# Side-chain substitutions in a galectin minibinder

The target is a galectin from Osteoglossocephalai.

Target sequence: PQTVPFTGSIQGGLQDGKTITITGKVKLNAKRFHVNLQCGSRAGADVALHFNPRFDNYPGYVVLNTCRSSAWGAEERKYEAPFPRGSTFTLTIMVSPDKYKLIANGNHFMEFNHRIPFSQMDTIAVDGGVELASISFQNPMVSQQASGNLKITEQD

Starting minibinder sequence: MSEREKMQEVLSEIFSVFTSKNINAAIYFPGENEYKIIVYLDDGTAESKVSNLEELKSVLEFLKKL

A model of the two together, with the target as the first chain:
């Protein structure tokens, strides 16, 4: 497993139809953790998507927000704990023109409308009470041939 | 700069290649300073397990040529 804090570069930014999948394990004593899509890795970086599970009230809840110029925006909350303490987790973040779609362990969980353009995001950051097992990237399934309706699928 | 810090820089460059070239890929973290990198290509998959800086740099150079 990879310890946190962890940052990875997203050069070229995000695009419509791209997905990022993060897997790991929530620590038994986790108080909270987050996955950010953000502008750079400096303290005070603008955060387009802050995905923040919290465990200070049983069974937990998730907070989504943005941070711009070190100011947090309005919180969007869901009072469900898709990633319990001590469990393995899979989070998929799908980018669409108007929102992020958040999928927890294979099931639709939340949506978050863009407040900061997704093309500005160049960093994924993970911190808090988790360990990382993997990060994967999947691009839009679109035809790359000029001659037809052929779909290109690169997955097994 | 420590070898660990250098490896993290190379890993970040690998992330950048995946996103800039739209490469379908996965990175697994089996242990400290150990990585398994899988790239999904039209004609199959490429997989590499790396545990040092030179091996990780070799993966980066391979990816840059895709």
């Amino acid at each position: 497993p990879q310890t946190v804090p962890f940052t990875g570069s997203i050069q070229g930014g995000l695009q419509d139809g791209k997905t990022i999948t993060i897997t790991g394990k929530v620590k038994l004593n986790a108080k909270r953790f987050h996955v950010n899509l953000q502008c750079g890795s400096r303290a005070g970086a603008d955060v387009a998507l802050h995905f923040n599970p919290r465990f200070d009230n049983y069974p937990g809840y998730v907070v989504l927000n943005t941070c711009r110029s070190s100011a947090w925006g309005a919180e969007e909350r869901k009072y469900e704990a898709p990633f319990p303490r001590g469990s393995t987790f899979t989070l998929t973040i799908m980018v669409s023109p108007d929102k992020y779609k958040l999928i927890a362990n294979g099931n639709h969980f939340m949506e978050f409308n863009h407040r900061i353009p997704f093309s500005q995001m160049d960093t994924i950051a993970v911190d808090g009470g988790v360990e990382l097992a993997s990060i994967s990237f999947q691009n839009p399934m679109v035809s790359q041939q000029a001659s037809g309706n052929l779909k290109i699928t690169e997955q097994d | 700069m420590s070898e660990r810090e250098k490896m993290q820089e190379v890993l970040s460059e690998i992330f950048s290649v995946f996103t800039s070239k739209n490469i379908n890929a996965a990175i697994y973290f089996p242990g400290e300073n150990e990585y398994k990198i899988i790239v999904y290509l039209d004609d199959g998959t490429a997989e590499s397990k790396v545990s040092n800086l030179e091996e990780l740099k070799s993966v980066l150079e391979f990816l840059k040529k895709l």

All structures and effects on binding described here are inferred by computation, and none has been measured.

## Y35T

Replacing Tyr35, in the binder's second strand, with threonine is predicted to weaken binding relative to the starting design, which remains the reference, the best design so far. Tyr35 grazes target Gln2, whereas the shorter threonine makes no lasting contact. Binder Phe29 also loses touch with target Ser134, so part of the cost may be indirect.

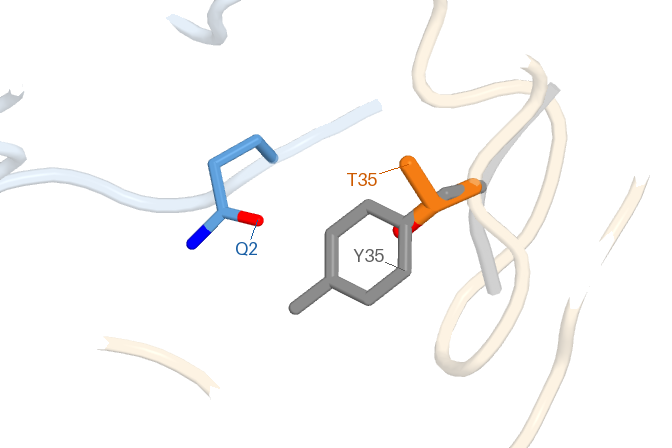
Y35T beside target Gln2, with the old side chain in gray, the new one in orange and the target in blue. These views use one predicted model apiece and draw its polar contacts as dashes; the text follows the consensus of the predictions, so the two can differ.

## A25D

Aspartate in place of Ala25, in the binder's first strand, is predicted to weaken binding greatly. Ala25 forms a backbone hydrogen bond with target Phe137, but the candidate has no reliably modelled position on the target. A plausible cause is the cost of burying a charge beside an aromatic ring.

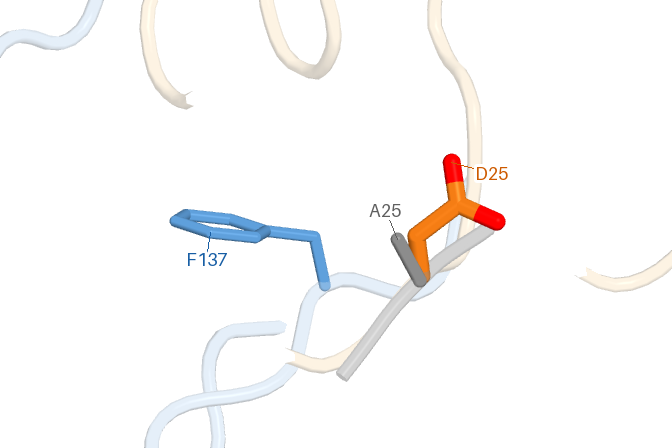
A25D laid onto the reference pose, with target Phe137.

## A26T

Threonine at the next position along the strand is predicted to strengthen binding. Binder Ala26 simply rests against target Ser136, while Thr26 keeps that contact and adds a hydrogen bond. Threonine suits a strand and offers a hydroxyl to a small polar neighbor, which probably explains the gain. A26T is carried forward in the new reference.

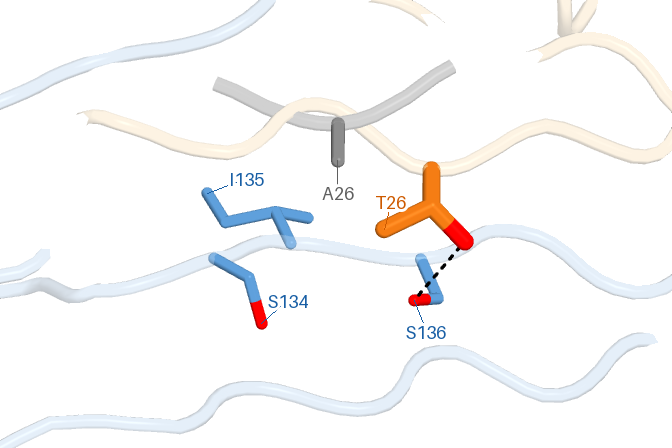
A26T with target Ser134, Ile135 and Ser136.

## T26L

Exchanging the new Thr26 for leucine weakens predicted binding. Leucine still lies against target Ser136, but its hydrocarbon side chain cannot supply the hydrogen bond. Extra bulk appears to be a poor trade for that polar interaction, and Thr26 stays.

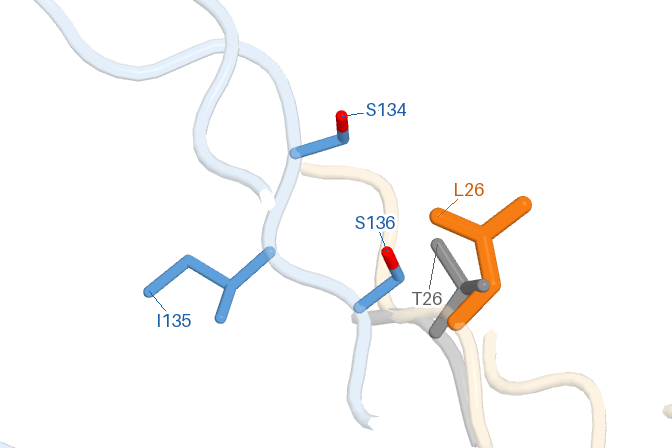
T26L with target Ser134, Ile135 and Ser136.

## S16H

Histidine in place of Ser16, in the binder's first helix, leaves predicted binding about the same. It keeps serine's contact with target Gln11 but gives up the hydrogen bond to target Ser9. Nearby, binder Thr19 gains contact with target Gly13, and binder Ser20 loses its backbone hydrogen bond with target Gln11. These changes seem either minor or offsetting, and the substitution is not kept.

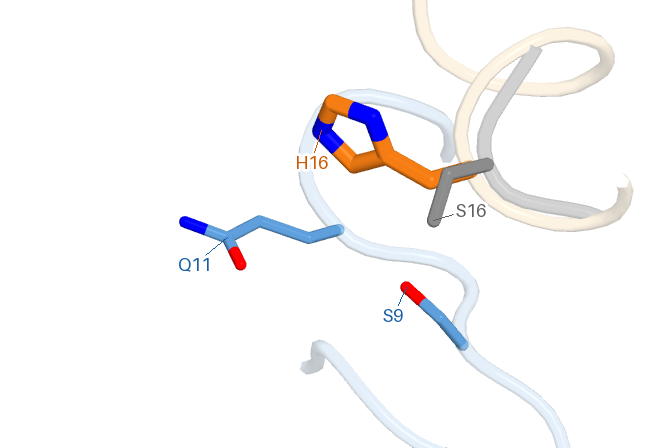
S16H with target Ser9 and Gln11.

## F15Q/I23R/T26Y/E47D

Together, F15Q in the first helix, I23R in a loop, T26Y in the first strand and E47D in the third are predicted to weaken binding sharply. No dependable bound arrangement emerges. In the reference, binder Phe15 lies against target Phe6, Gly8, Ser9, Ile135 and Phe137. The backbone of binder Ile23 hydrogen-bonds to target Asn139, binder Thr26 bonds to target Ser136, and binder Glu47 has no stable partner.

Putting polar glutamine on a largely hydrophobic patch is a likely liability, as is removing Thr26, but this candidate cannot separate their effects.

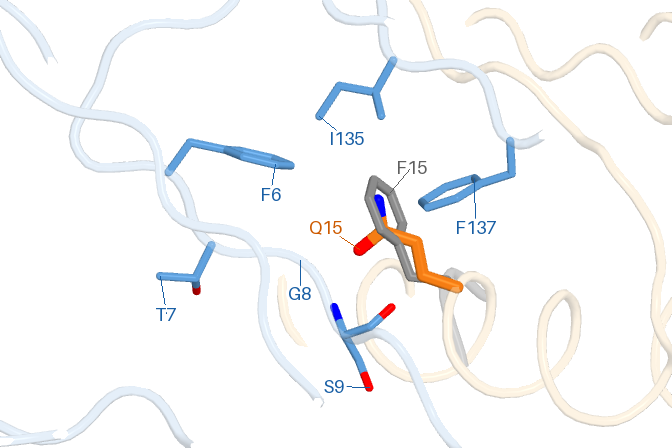
F15Q laid onto the reference pose, with target Phe6, Gly8, Ser9, Ile135 and Phe137.

## T19D

Changing Thr19 of the first helix to aspartate is predicted to weaken binding greatly. Threonine fits against target Ile10 and Phe137 and hydrogen-bonds to the backbone of target Gln11. Aspartate instead makes a hydrogen bond to target Gln15 and a salt bridge with target Lys18.

Although binder Ser12 and Glu32 gain contacts, binder Phe15 parts from target Ile135, and binder Ser20 and Asn22 lose backbone hydrogen bonds. A new salt bridge apparently cannot repay the loss of a close, partly hydrophobic fit.

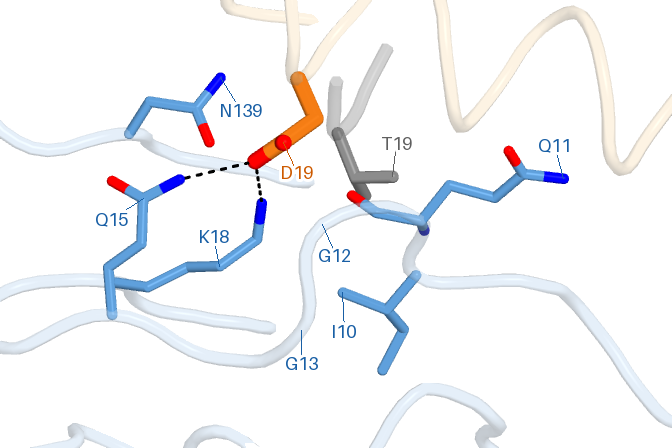
T19D among target residues including Ile10, Gln11, Gln15 and Lys18.

## D43L

Predicted binding is essentially unchanged when leucine replaces Asp43 in a binder loop. Aspartate brushes target Ala146 and Ser147, and leucine brushes target Ala146 and Asn149. Such marginal contacts may give neither charge nor hydrophobicity much to act on. Binder Ser20 again loses its backbone bond without evident cost, and the reference stands.

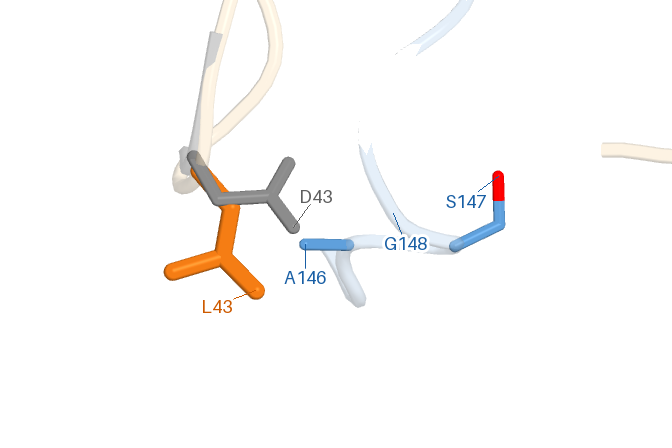
D43L with target Ala146, Ser147 and Gly148.

## G31W

Tryptophan in place of the binder's loop residue Gly31 is expected to weaken binding. Both residues only skim target Pro1, so the large ring finds no new partner. Binder Ser20 loses its bond with target Gln11, but that also happens in neutral candidates. The contacts leave the result unexplained, though the loop may need glycine's backbone freedom.

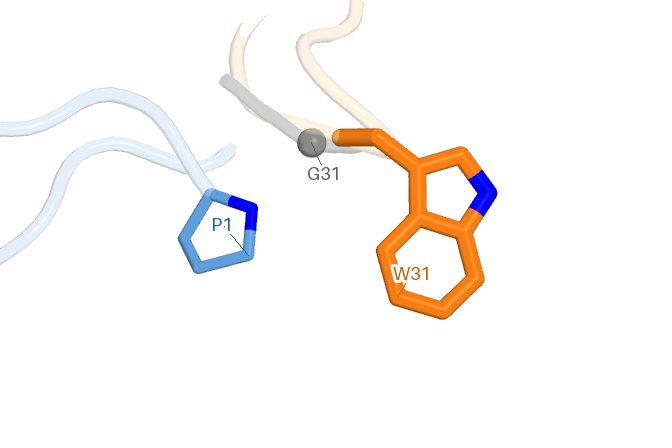
G31W beside target Pro1.

## D43H

Histidine at binder position 43 makes no appreciable difference to predicted binding and is not adopted. The faint contacts of Asp43 with target Ala146 and Ser147 disappear, as does the backbone bond of binder Ser20. Taken with D43L, this suggests that the loop position contributes little.

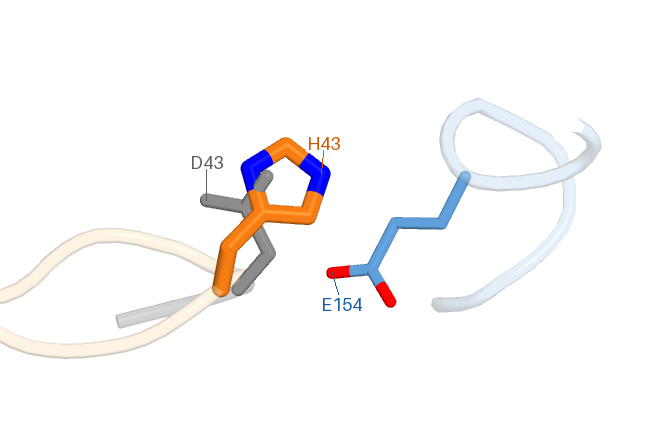
D43H with target Glu154, the reference binder laid onto the candidate's pose.

## A25I/D43Y/A46I/V59F

Combining A25I and D43Y with A46I in the third strand and V59F in the second helix is predicted to weaken binding severely. Binder Ile25 keeps the backbone bond with target Phe137 and now also presses against that residue. The other three positions lose their contacts, including those of binder Ala46 with target Leu150 and binder Val59 with target Ile152.

The binder shifts, and in its first helix Phe15, Phe18 and Thr19 separate from target Ile135, Phe137 and Ile10, respectively, although Thr19 picks up contact with target Gln11. Crowding at position 25 could be responsible, but any of the four substitutions may contribute.

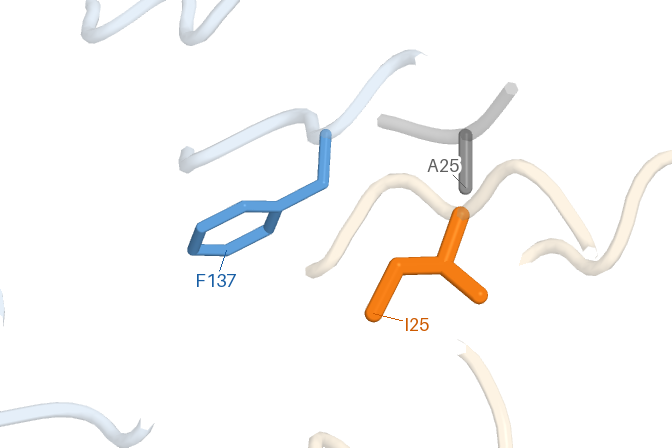
A25I beside target Phe137.

## A25V

Valine alone at binder position 25 also greatly weakens predicted binding. Like isoleucine, it retains alanine's backbone bond and adds side-chain contact with target Phe137. Binder Phe18 and Thr19, however, both lose that same partner. The bond from binder Ser20 goes too, while binder Glu32 gains one to target Thr3.

The likely lesson is that alanine leaves room for the helix to reach the target. A new contact can cost more than it provides if it displaces others.

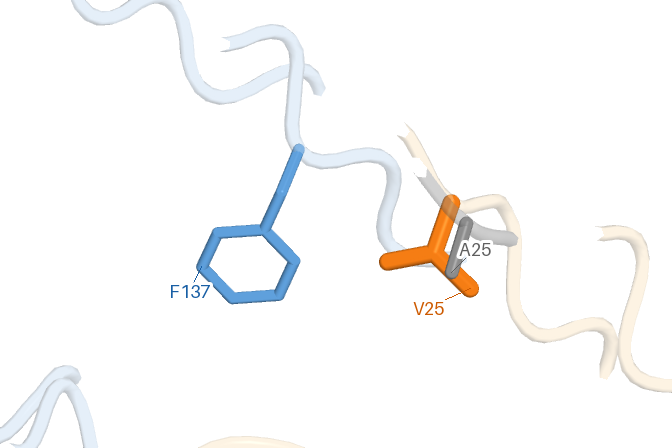
A25V beside target Phe137.

## L11I/S16E/F29Y/G44Y

This candidate joins L11I and S16E in the first helix with F29Y in a loop and G44Y in the third strand, and it is predicted to weaken binding greatly. Its placement on the target is too uncertain to assign contacts.

In the reference, binder Phe29 nestles among target Pro1, Gln2, Phe6 and Leu132 through Ile135, where an added hydroxyl might fit poorly. Binder Leu11 grazes target Phe6, binder Ser16 meets target Ser9 and Gln11, and binder Gly44 has no regular partner. The loss cannot be traced to one substitution.

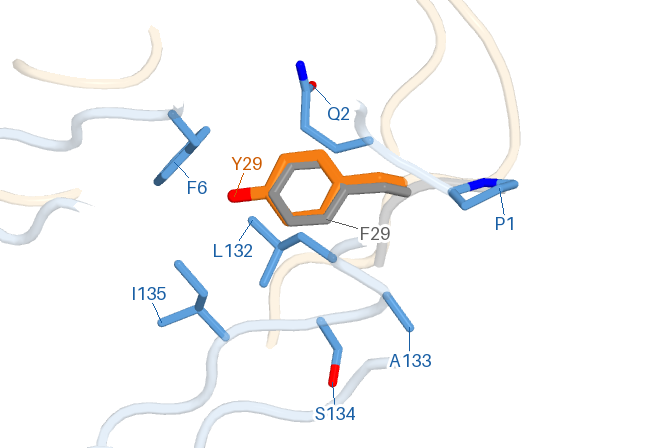
F29Y with target Pro1, Gln2, Phe6 and Leu132 through Ile135.

## F15M

Methionine in place of Phe15, in the first helix, is predicted to strengthen binding greatly. It keeps the contacts with target Phe6, Gly8 and Phe137 and drops those with target Ser9 and Ile135, so the contacts alone do not explain the gain. A flexible hydrophobic chain may settle between the target's aromatic residues more easily than a rigid ring. The reference now carries F15M/A26T.

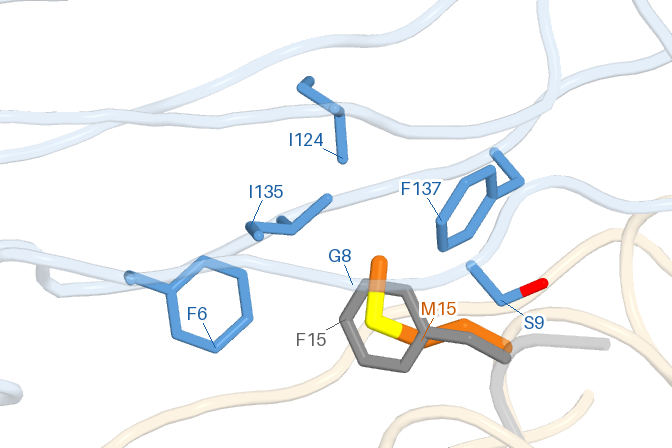
F15M with target Phe6, Gly8, Ser9, Ile124, Ile135 and Phe137.

## F29S

Reducing the binder's loop residue Phe29 to serine is predicted to weaken binding. Serine preserves the backbone bond with target Ala133 and the contacts with target Pro1 and Gln2, but no longer covers target Phe6 or Leu132 through Ile135. Binder Leu11 also loses target Phe6. New contacts from binder Ile27 to target Ile135 and binder Tyr35 to target Gln2 seem insufficient to replace the ring's hydrophobic burial.

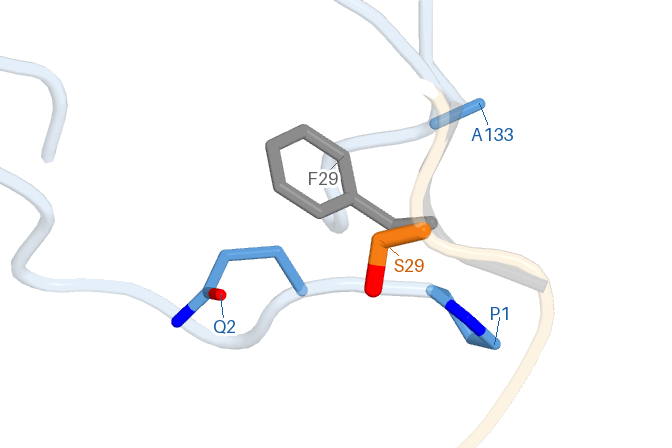
F29S with target Pro1, Gln2 and Ala133, the reference binder laid onto the candidate's pose.

## Q8K

With lysine replacing Gln8 in the first helix, predicted binding holds roughly steady. Glutamine lightly touches target Gln2, and lysine finds no consistent partner. Binder Ser16 gains hydrogen bonds to the backbones of target Ser9 and Gln11 without clear benefit, so the reference is unchanged.

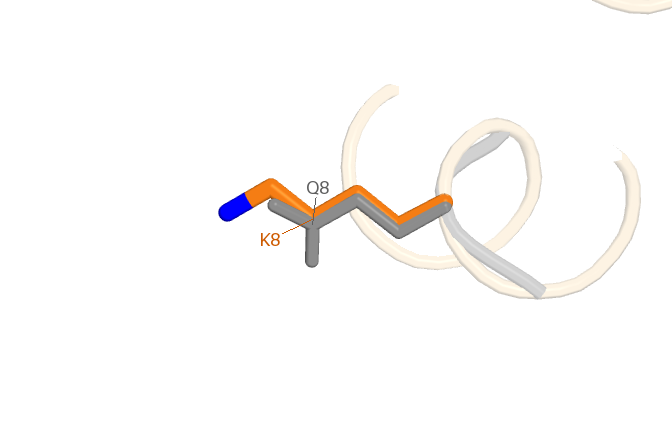
Q8K with the reference binder laid onto the candidate's pose and no target residue near enough to draw.

## Q8K/L11A/S16G/A46F

Q8K, L11A and S16G in the first helix, together with A46F in the third strand, are predicted to strengthen binding. Binder Lys8 now lies against target Gln2 and hydrogen-bonds to target Thr3. Binder Ala11 gives up leucine's contact with target Phe6, while binder Gly16 keeps the backbone bond with target Ser9 but loses contact with target Gln11. Binder position 46 has no steady partner before or after.

Elsewhere, binder Ser12 gains contact with target Gly8 and a backbone bond with target Ser9, and binder Met15 reaches target Ile135. Binder Thr19 loses a bond to target Lys18, and binder Asn22 loses some contact with target Asn139. Smaller side chains may let the helix sit closer, but no single substitution can take the credit, and Q8K alone is neutral. All four enter the reference.

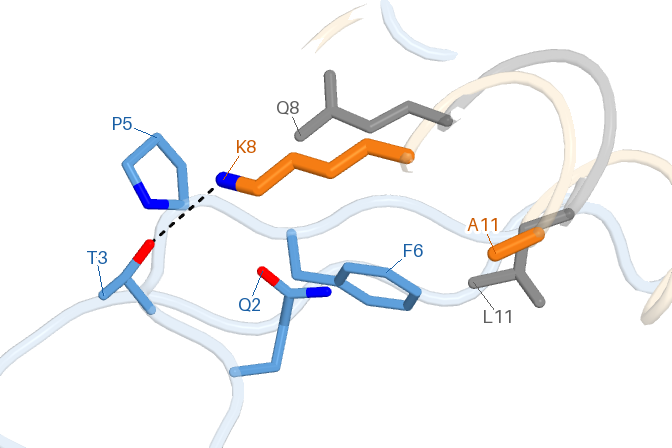
Q8K and L11A with target Gln2, Thr3, Pro5 and Phe6.

## T26V

Swapping Thr26 in the first strand for valine is predicted to weaken binding greatly. Valine has nearly the same shape, with a methyl in place of the hydroxyl, yet it loses both the hydrogen bond and the contact with target Ser136. The binder shifts, and its Asn24 loses a hydrogen bond to target Asn139. This supports a role for the hydroxyl, though it does not explain why the penalty is larger than for leucine, which was tried in an earlier reference.

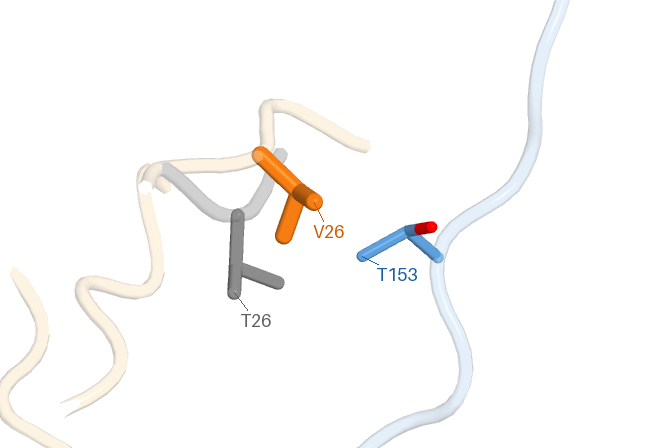
T26V with target Thr153, the reference binder laid onto the candidate's pose.

## The resulting design

The best design overall carries Q8K/L11A/F15M/S16G/A26T/A46F and is predicted to bind far more strongly than the starting design, with a well-defined modelled interface.

Final sequence: MSEREKMKEVASEIMGVFTSKNINATIYFPGENEYKIIVYLDDGTFESKVSNLEELKSVLEFLKKL

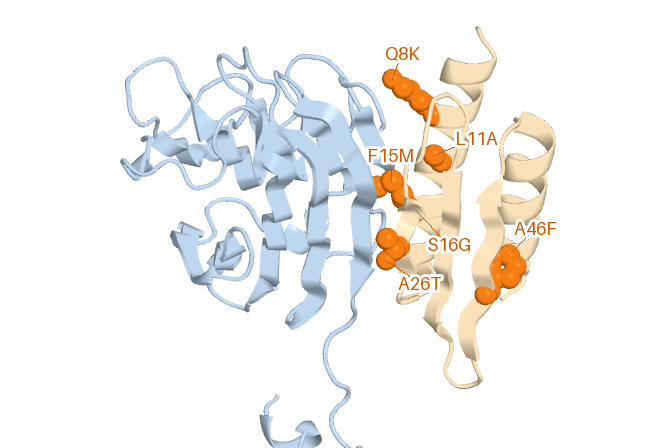
The final complex, with the target in pale blue, the binder in pale orange and the side chains that differ from the start as orange spheres.

## What this target asks of a binder

The predictions favor a binder strand paired with the target's strand, through backbone bonds from binder Ala25 and Ile27 to target Phe137 and Ile135, extended by loop residue Phe29 to target Ala133. They prefer small alanine at binder position 25, threonine with its hydroxyl at 26, and a large hydrophobic ring at 29. In the preceding loop, binder Asn22 and Asn24 supply hydrogen bonds to target Lys18 and Asn139.

The first helix carries much of the remaining interface. There the predictions favor flexible, hydrophobic Met15 against target Phe6 and Phe137, with binder Phe18 and Thr19 also reaching Phe137. Binder Ser12 and Gly16 bond to the backbone of target Ser9. The binder's Lys8, Ala11, Gly16 and Phe46 are supported only as a set, while its position 43 tolerates varied side chains.

The predictions disfavor bulk or charge at binder position 25, aspartate at 19, leucine or valine at 26, tryptophan at 31, and small polar replacements for the rings at 29 and 35. Above all, they favor leaving room for both helix and strand to meet target Phe137.